Scientist: The target is a WSC domain-containing protein from Cnidaria, possibly just one domain of it: MRIEDLSVGVEYNSLGCFKDGTPQALPLLLKSFRGNIDWTDMTKIVRACAEIAKERGLPVFGIQYYGECWSGLDAENTYNKYGPSGNCWNGVGKEKTNYVYKI

The starting design is a 94-residue minibinder: QKVSEKQADEVRNEVNKILKKNKSLLSPKTYKKLIQVVKIARELAEDEEDPAKFMLEAIGDFLKYLKKKGASEDENKVLDEIKDKLDELAEKYQ

Co-folded model of the target and the binder:
């Protein structure tokens, strides 16, 4: 068994791209990766957000504005409350938009 | 809007000029990634309220990322030249 195999991150699945609004669908900021984005591989941010969400016991998380990692205590029921969107890119949301995942 | 779009083009053009001038100081992989990020940033900027501000932030974010990954001394000189240009342009745009 190789050490690299043990470093495979948290498993998660895409729920899709969703509008955000006021009040936010995912109101708990877990971490902002703004200022530290590898624009050529957005999966790094998604994996990092998934790890934080799992550590906090939060089964649903989303990425907004390219590098903001959001969640919420009721996120499984609220992530889609403003409806679907096309305003996402490479597995992350643009401004005011969440790309949402479930662990 | 139109002014910020022209400024975004200026950011792209100035950074690409620095990259072309200093290509020999960068590994081929790093050069290719920087060209790619500038292109990605410009495409994404089309959807932003302030395209020039987005360009400055996105490229700046990537420079910080590269420095954290451990750029060589020669590469850091190029990254610093790009950062100085971004700061110059940001001040110019106010």
């Amino acid at each position: 068994m190789r050490i690299e195999d043990l470093s495979v991150g948290v498993e998660y699945n895409s729920l899709g791209c969703f509008k955000d609004g006021t009040p936010q669908a995912l109101p708990l900021l877990l971490k902002s990766f703004r200022g530290n984005i590898d624009w050529t591989d957005m999966t790094k941010i998604v994996r990092a957000c998934a790890e934080i969400a799992k550590e906090r016991g939060l089964p649903v998380f989303g990425i907004q504005y390219y590098g903001e990692c959001w969640s919420g205590l009721d996120a499984e029921n609220t992530y889609n409350k403003y409806g679907p969107s096309g305003n996402c890119w490479n597995g992350v949301g643009k401004e005011k938009t969440n790309y949402v995942y479930k662990i | 809007q139109k002014v910020s779009e022209k400024q975004a083009d200026e950011v792209r053009n100035e950074v690409n000029k620095i990259l072309k001038k200093n290509k020999s100081l960068l590994s081929p992989k790093t050069y290719k990634k920087l060209i790619q990020v500038v292109k990605i940033a410009r495409e994404l900027a089309e959807d932003e309220e302030d395209p020039a501000k987005f360009m400055l932030e996105a490229i700046g974010d990537f420079l910080k990322y590269l420095k954290k990954k451990g750029a060589s001394e020669d590469e850091n000189k190029v990254l610093d030249e790009i950062k100085d240009k971004l700061d110059e342009l940001a001040e110019k745009y106010q």

Where do they meet?

Colleague: On target loops carrying R34 through T40, Y65, Y66, W89, K94 and E95. The binder faces them mainly with helices 2 and 3. All structures and binding effects here are computed, and would need confirming by experiment.

Scientist: One candidate swaps K to L at position 33, I to L at position 40 and D to T at position 61. In the binder, K33 forms a salt bridge with target D38, I40 rests on target W89, and D61 hydrogen-bonds to the backbone of target G35. What happens?

Colleague: Predicted affinity is far lower, and no reliable binding arrangement emerges. Disturbing several anchors at once may be too much, but no single swap can be blamed.

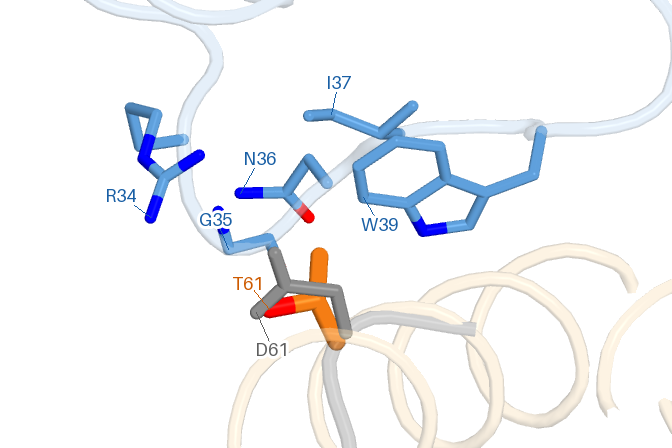
D to T at position 61, overlaid on the starting pose near target G35 and W39, with the old side chain gray, the new one orange and target residues blue. Only one of the repeated predictions is pictured each time, with dashes for its possible hydrogen bonds; only those that persist from model to model count as bonds in the text.

Scientist: What about F to L at position 54, on helix 3? The phenylalanine lies against target Y66.

Colleague: It underperforms in silico. The leucine reaches target W39 and Y66, but binder K33, Q36 and V37 lose their contacts with target D38, T40 and W39. The smaller side chain may shift how helix 2 sits.

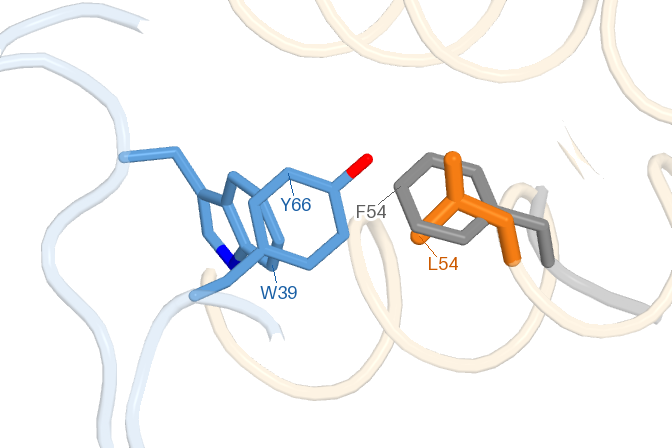
F to L at position 54, with target W39 and Y66.

Scientist: Take K to V at position 64 with Y to L at position 65. Binder K64 grazes target G35, while binder Y65 lies on target I37 and D38 and hydrogen-bonds to target D38 and K44.

Colleague: Predicted affinity is about the same, so the starting design remains the current lead. The valine makes no lasting contact, and the leucine only rests on target D38. The tyrosine's hydrogen bonds appear dispensable, perhaps offset by binder I40 now reaching target W39.

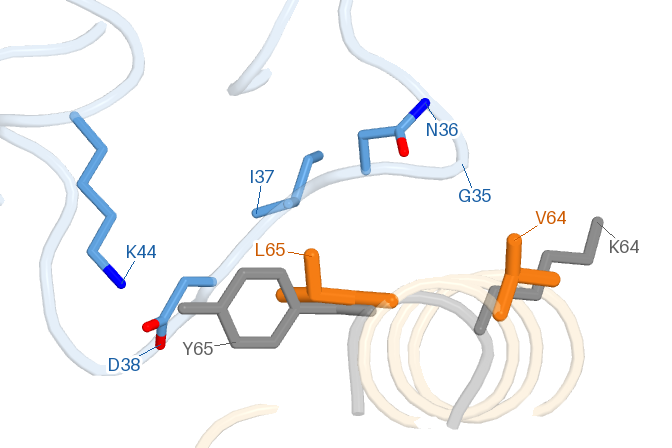
Y to L at position 65 and K to V at position 64, with target G35, I37, D38 and K44.

Scientist: And I to L at position 40 alone, where helix 2 meets target W89?

Colleague: That is a poorer predicted binder. Leucine still touches target W89, but binder V37 comes away from target W39. The two side chains are the same size, so the position of the branch probably matters.

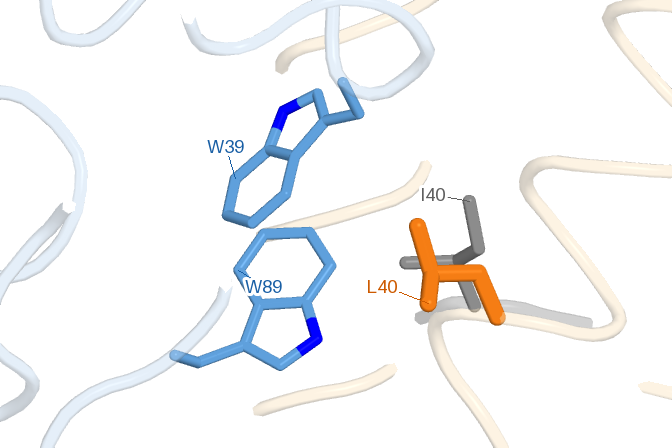
I to L at position 40, with target W39 and W89.

Scientist: Suppose F to L at position 54 comes with K to Y at position 64 and K to E at position 68. The phenylalanine contacts target Y66, and the lysines brush target G35 and N36, respectively.

Colleague: The calculation disfavors it. The new tyrosine lies against target N36, but the glutamate finds no stable partner and the leucine only skims target W39 and Y66. Binder V37 and F62 also leave target W39, and the salt bridge to target D38 goes. An added contact at the edge apparently cannot repay those losses.

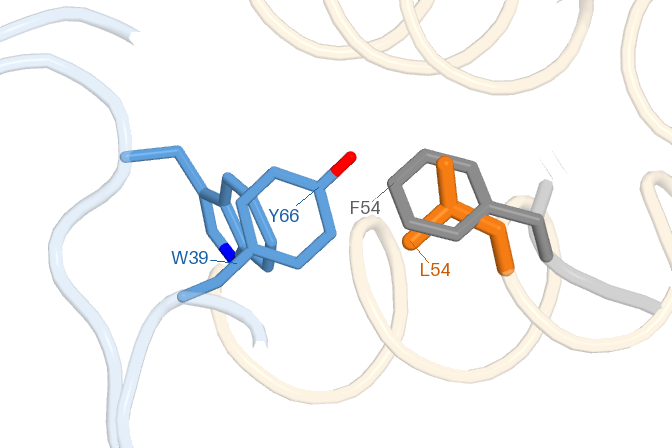
F to L at position 54, with target W39 and Y66.

Scientist: How about A to P at position 58? The alanine touches target W39 and hydrogen-bonds to it through the backbone.

Colleague: The calculation is essentially indifferent, and the swap is not kept. Proline still sits against target W39, although that hydrogen bond disappears, as does the one from binder E48 to target Y66. Proline often strains a helix, and the contacts don't explain the tolerance.

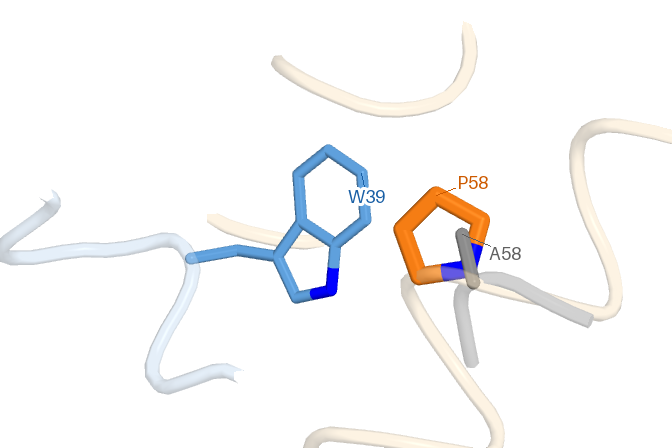
A to P at position 58, with target W39.

Scientist: Binder F62 lies across target D38 and W39. What does F to L at position 62 do?

Colleague: Predicted affinity is lower. Leucine makes no lasting contact with the target, and a new hydrogen bond from binder K33 to target T40 doesn't make up the difference. The shorter, branched side chain may fit this spot poorly.

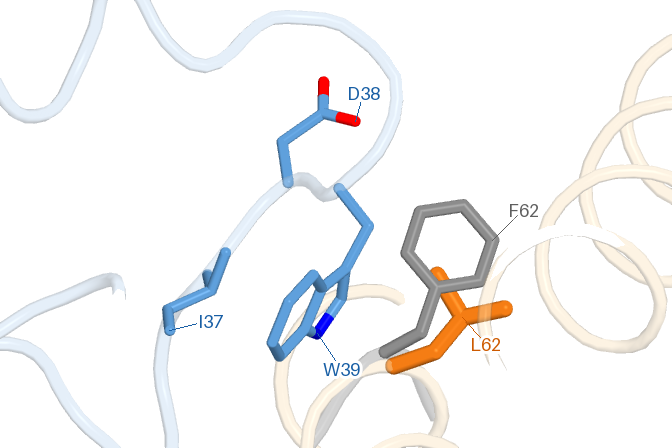
F to L at position 62, with target I37, D38 and W39.

Scientist: Consider K to T at position 33 with L to W at position 44. The lysine pairs with target D38, and the leucine nestles among target W39, Y66 and W89.

Colleague: The pair underperforms in silico. Threonine gives up the salt bridge and just grazes target T40. Tryptophan keeps target Y66 and W89 and reaches target V92 and K94, but loses target W39. Either the missing charge or the added bulk could be responsible.

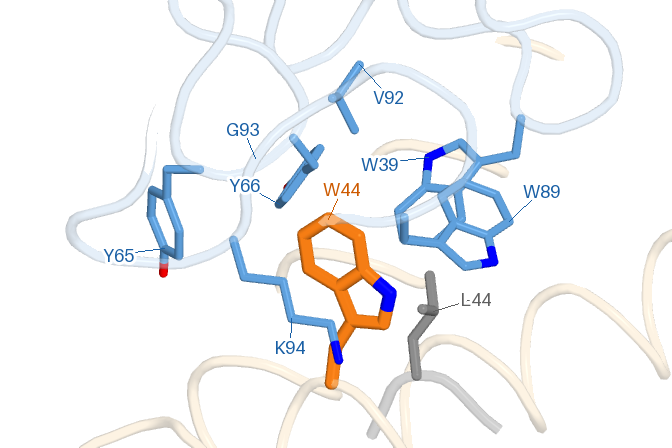
L to W at position 44, with target W39, Y66, W89, V92 and K94.

Scientist: Now combine F to M at position 62, K to V at position 64 and Y to L at position 65. The old residues touch target D38 and W39, target G35, and target I37, D38 and K44, respectively.

Colleague: This is a better predicted binder, and it becomes the current lead with all three swaps. Methionine lightly touches target D38, valine brushes target N36, and leucine rests on target D38. Binder D61 gains a hydrogen bond to target W39. The swaps at 64 and 65 are neutral by themselves, so methionine seems to make the difference in their company, perhaps because its flexible chain lets helix 3 settle.

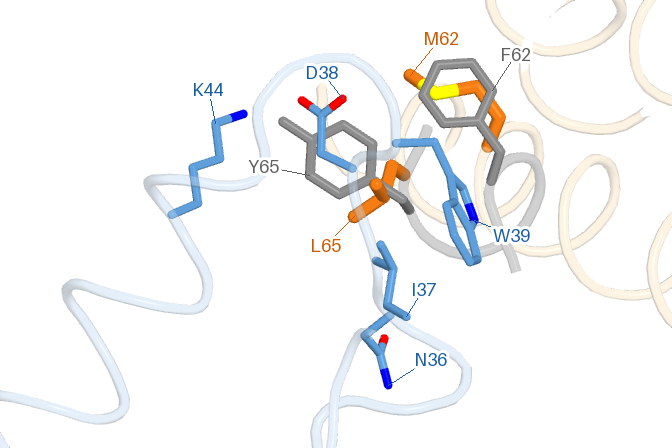
Y to L at position 65 and F to M at position 62, with target I37, D38, W39 and K44.

Scientist: In that lead, binder I40 touches target W39 and W89. What about I to M at position 40?

Colleague: It is disfavored by the calculation. Methionine meets both tryptophans, but binder K33, Q36 and L44 lose target D38, T40 and Y66, respectively. Isoleucine's more rigid shape may help hold helix 2 in place.

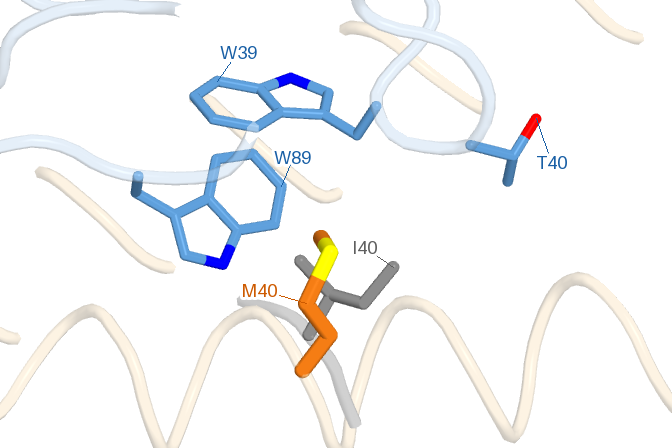
I to M at position 40, with target W39, T40 and W89.

Scientist: And I to V at position 40, between those same tryptophans?

Colleague: Predicted affinity drops. Valine keeps target W89 but no longer reaches target W39. It branches like isoleucine and is a carbon shorter, so this position seems to need both the shape and the length.

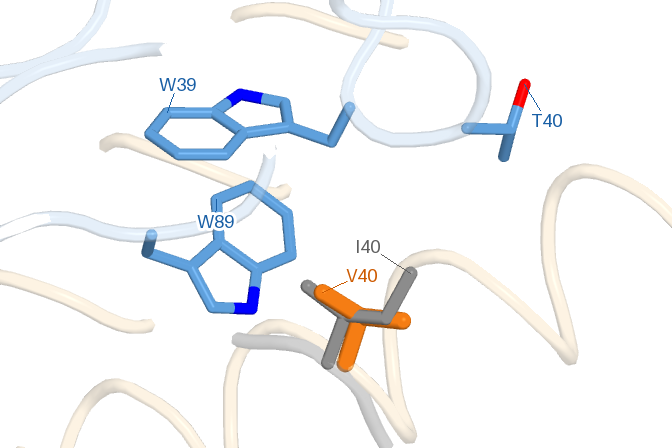
I to V at position 40, with target W39, T40 and W89.

Scientist: Binder L44 contacts target W39, Y66 and W89. How does L to I at position 44 fare?

Colleague: It is a poorer predicted binder, although isoleucine touches the same rings. The contacts offer no clear explanation. Branching next to the backbone may give a less snug fit or a less stable helix.

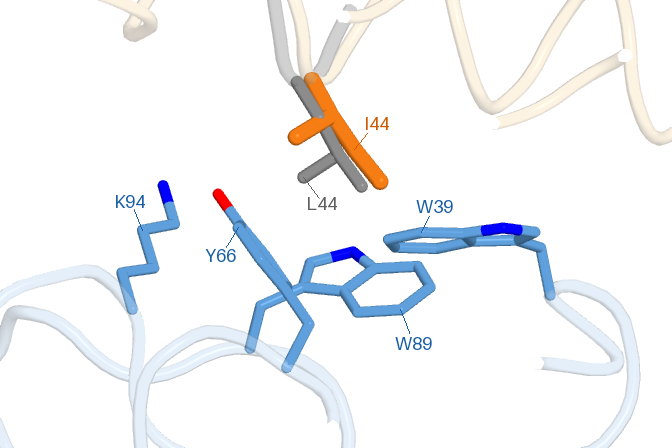
L to I at position 44, with target W39, Y66, W89 and K94.

Scientist: Another candidate has Q to F at position 36 and L to V at position 44. The glutamine rests on target T40, and the leucine sits in that aromatic cluster.

Colleague: It underperforms by a wide margin in silico. Phenylalanine stays on target T40, but valine loses target W39, and binder K33 loses its salt bridge. An underfilled cluster is a plausible cause, though the phenylalanine may share the blame.

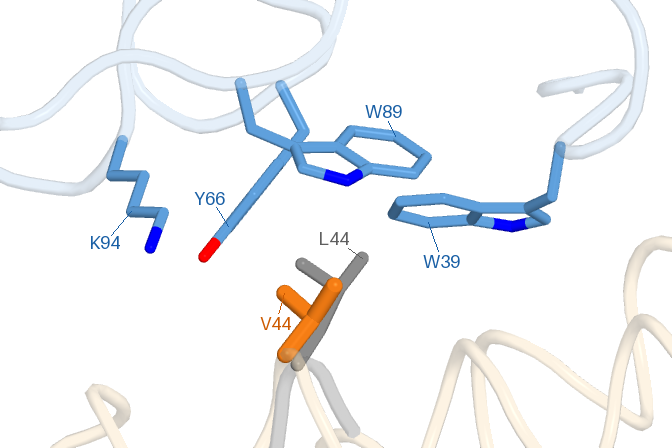
L to V at position 44, with target W39, Y66, W89 and K94.

Scientist: What of K to H at position 33? The lysine now pairs with target D38 and also touches target T40.

Colleague: The calculation disfavors it. Histidine keeps only target T40, and binder L44 slips off target Y66. Shorter and mostly uncharged, histidine is probably a weak partner for the aspartate.

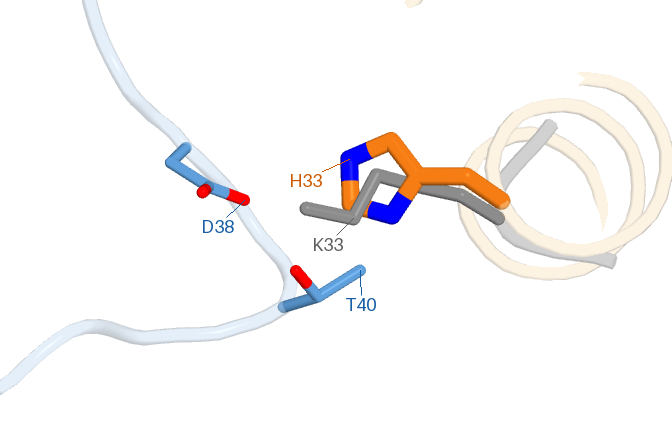
K to H at position 33, with target D38 and T40.

Scientist: Then L to W at position 44 by itself, in place of the leucine touching target W39, Y66 and W89?

Colleague: Predicted affinity falls sharply, and the binder has no dependable placement on the target. Tryptophan is likely too bulky here, which would also fit its showing in the earlier pair.

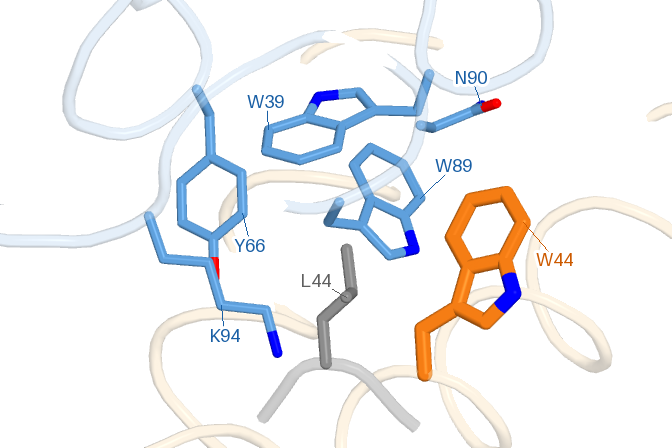
L to W at position 44, with target W39, Y66, W89, N90 and K94.

Scientist: Take F to L at position 54 with K to Q at position 69. In the current lead, the phenylalanine touches target W39 and Y66, and the lysine has no lasting contact.

Colleague: This candidate outperforms in silico, and both swaps go into the current lead. Leucine keeps both rings and glutamine stays clear of the target, so the contacts don't account for the gain. Binder K69 is near target K44 in the starting design, and removing its charge might ease repulsion. Since the leucine is disfavored earlier, either the glutamine or the altered helix 3 could explain the reversal.

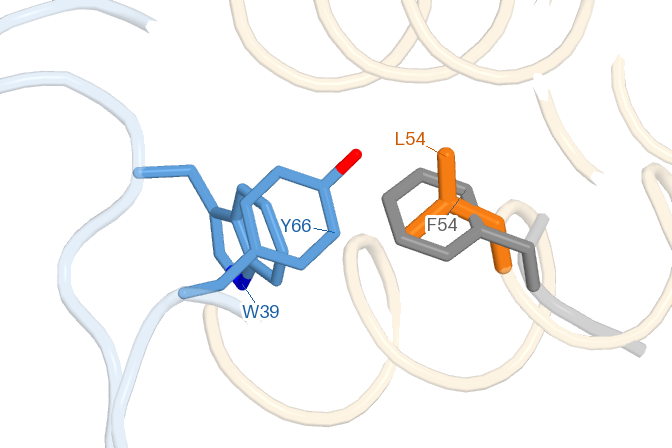
F to L at position 54, with target W39 and Y66.

Scientist: Binder E57 forms a salt bridge with target R34. What about E to D at position 57?

Colleague: Predicted affinity is higher, making this the current lead. Aspartate keeps the salt bridge, even though binder K53 now lies near the similarly charged target R34. The shorter side chain may give up less freedom when it pairs with the arginine.

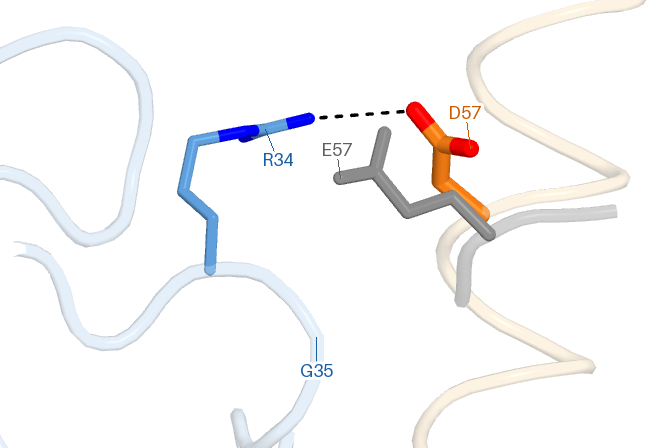
E to D at position 57, with target R34 and G35.

Scientist: Consider E to I at position 48 with K to Q at position 53. The glutamate, in a binder loop, touches and hydrogen-bonds to target Y66 but sits near target E95. The lysine is close to target R34.

Colleague: The result is a poorer predicted binder. Neither new residue holds on to the target. Binder K33 regains its salt bridge, but binder L44 loses target Y66 and binder D47 loses its salt bridge with target K94. Those contacts and the glutamate's hydrogen bond seem to outweigh relief from like charges, though the two swaps can't be separated.

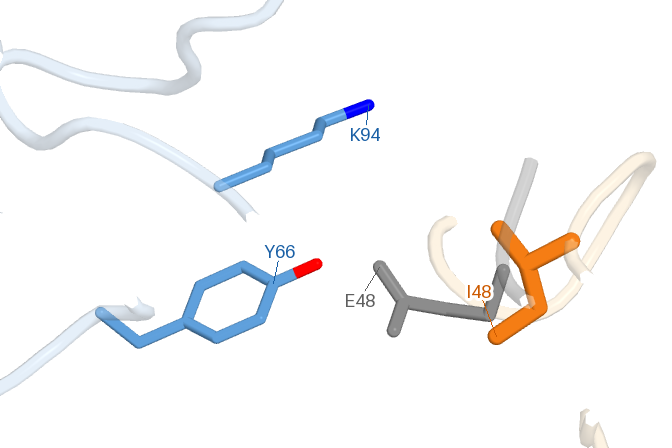
E to I at position 48, with target Y66 and K94.

Scientist: And T to I at position 30, on helix 2, where the threonine has no regular contact with the target?

Colleague: Predicted affinity hardly moves, and the current lead stands. Isoleucine doesn't engage the target either, so its extra nonpolar surface presumably has nothing to bury against.

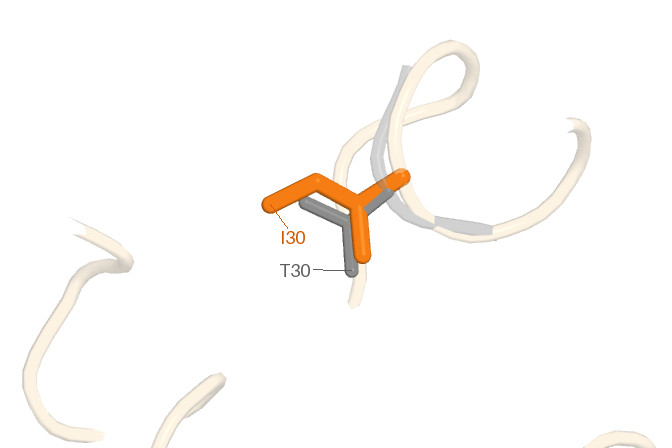
T to I at position 30, with no target residue close enough to show.

Scientist: Which design comes out best overall?

Colleague: The one carrying L54, D57, M62, V64, L65 and Q69. It is a far better predicted binder than the start, with a confidently modelled interface. Its sequence is: QKVSEKQADEVRNEVNKILKKNKSLLSPKTYKKLIQVVKIARELAEDEEDPAKLMLDAIGDMLVLLKKQGASEDENKVLDEIKDKLDELAEKYQ

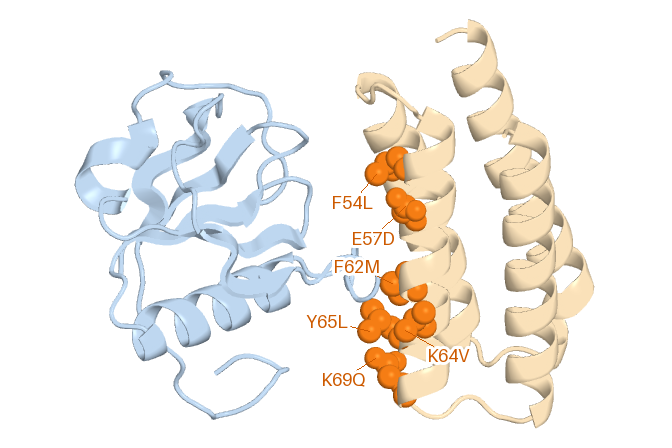
The final complex, with the target pale blue, the binder pale orange and side chains that differ from the start as orange spheres.

Scientist: So what does this target want from a binder?

Colleague: The predictions favor closely fitted nonpolar side chains against target W39, Y66 and W89. That means isoleucine at binder position 40 and leucine at 44, supported by A58 and, alongside the other retained swaps, L54. Flexible methionine is favored at binder position 62 when paired with V64 and L65.

Around that core, they favor polar partners: binder D57 for target R34, binder D47 for target K94, binder E48 for target Y66, and binder D61 for target W39 and the G35 backbone. Lysine is preferred at binder position 33, near target D38 and T40, although it ends up hydrogen-bonding to the threonine.

They argue against changing size or branching at binder positions 40 and 44, especially to tryptophan at 44, and against giving up useful polar contacts just to remove nearby like charges.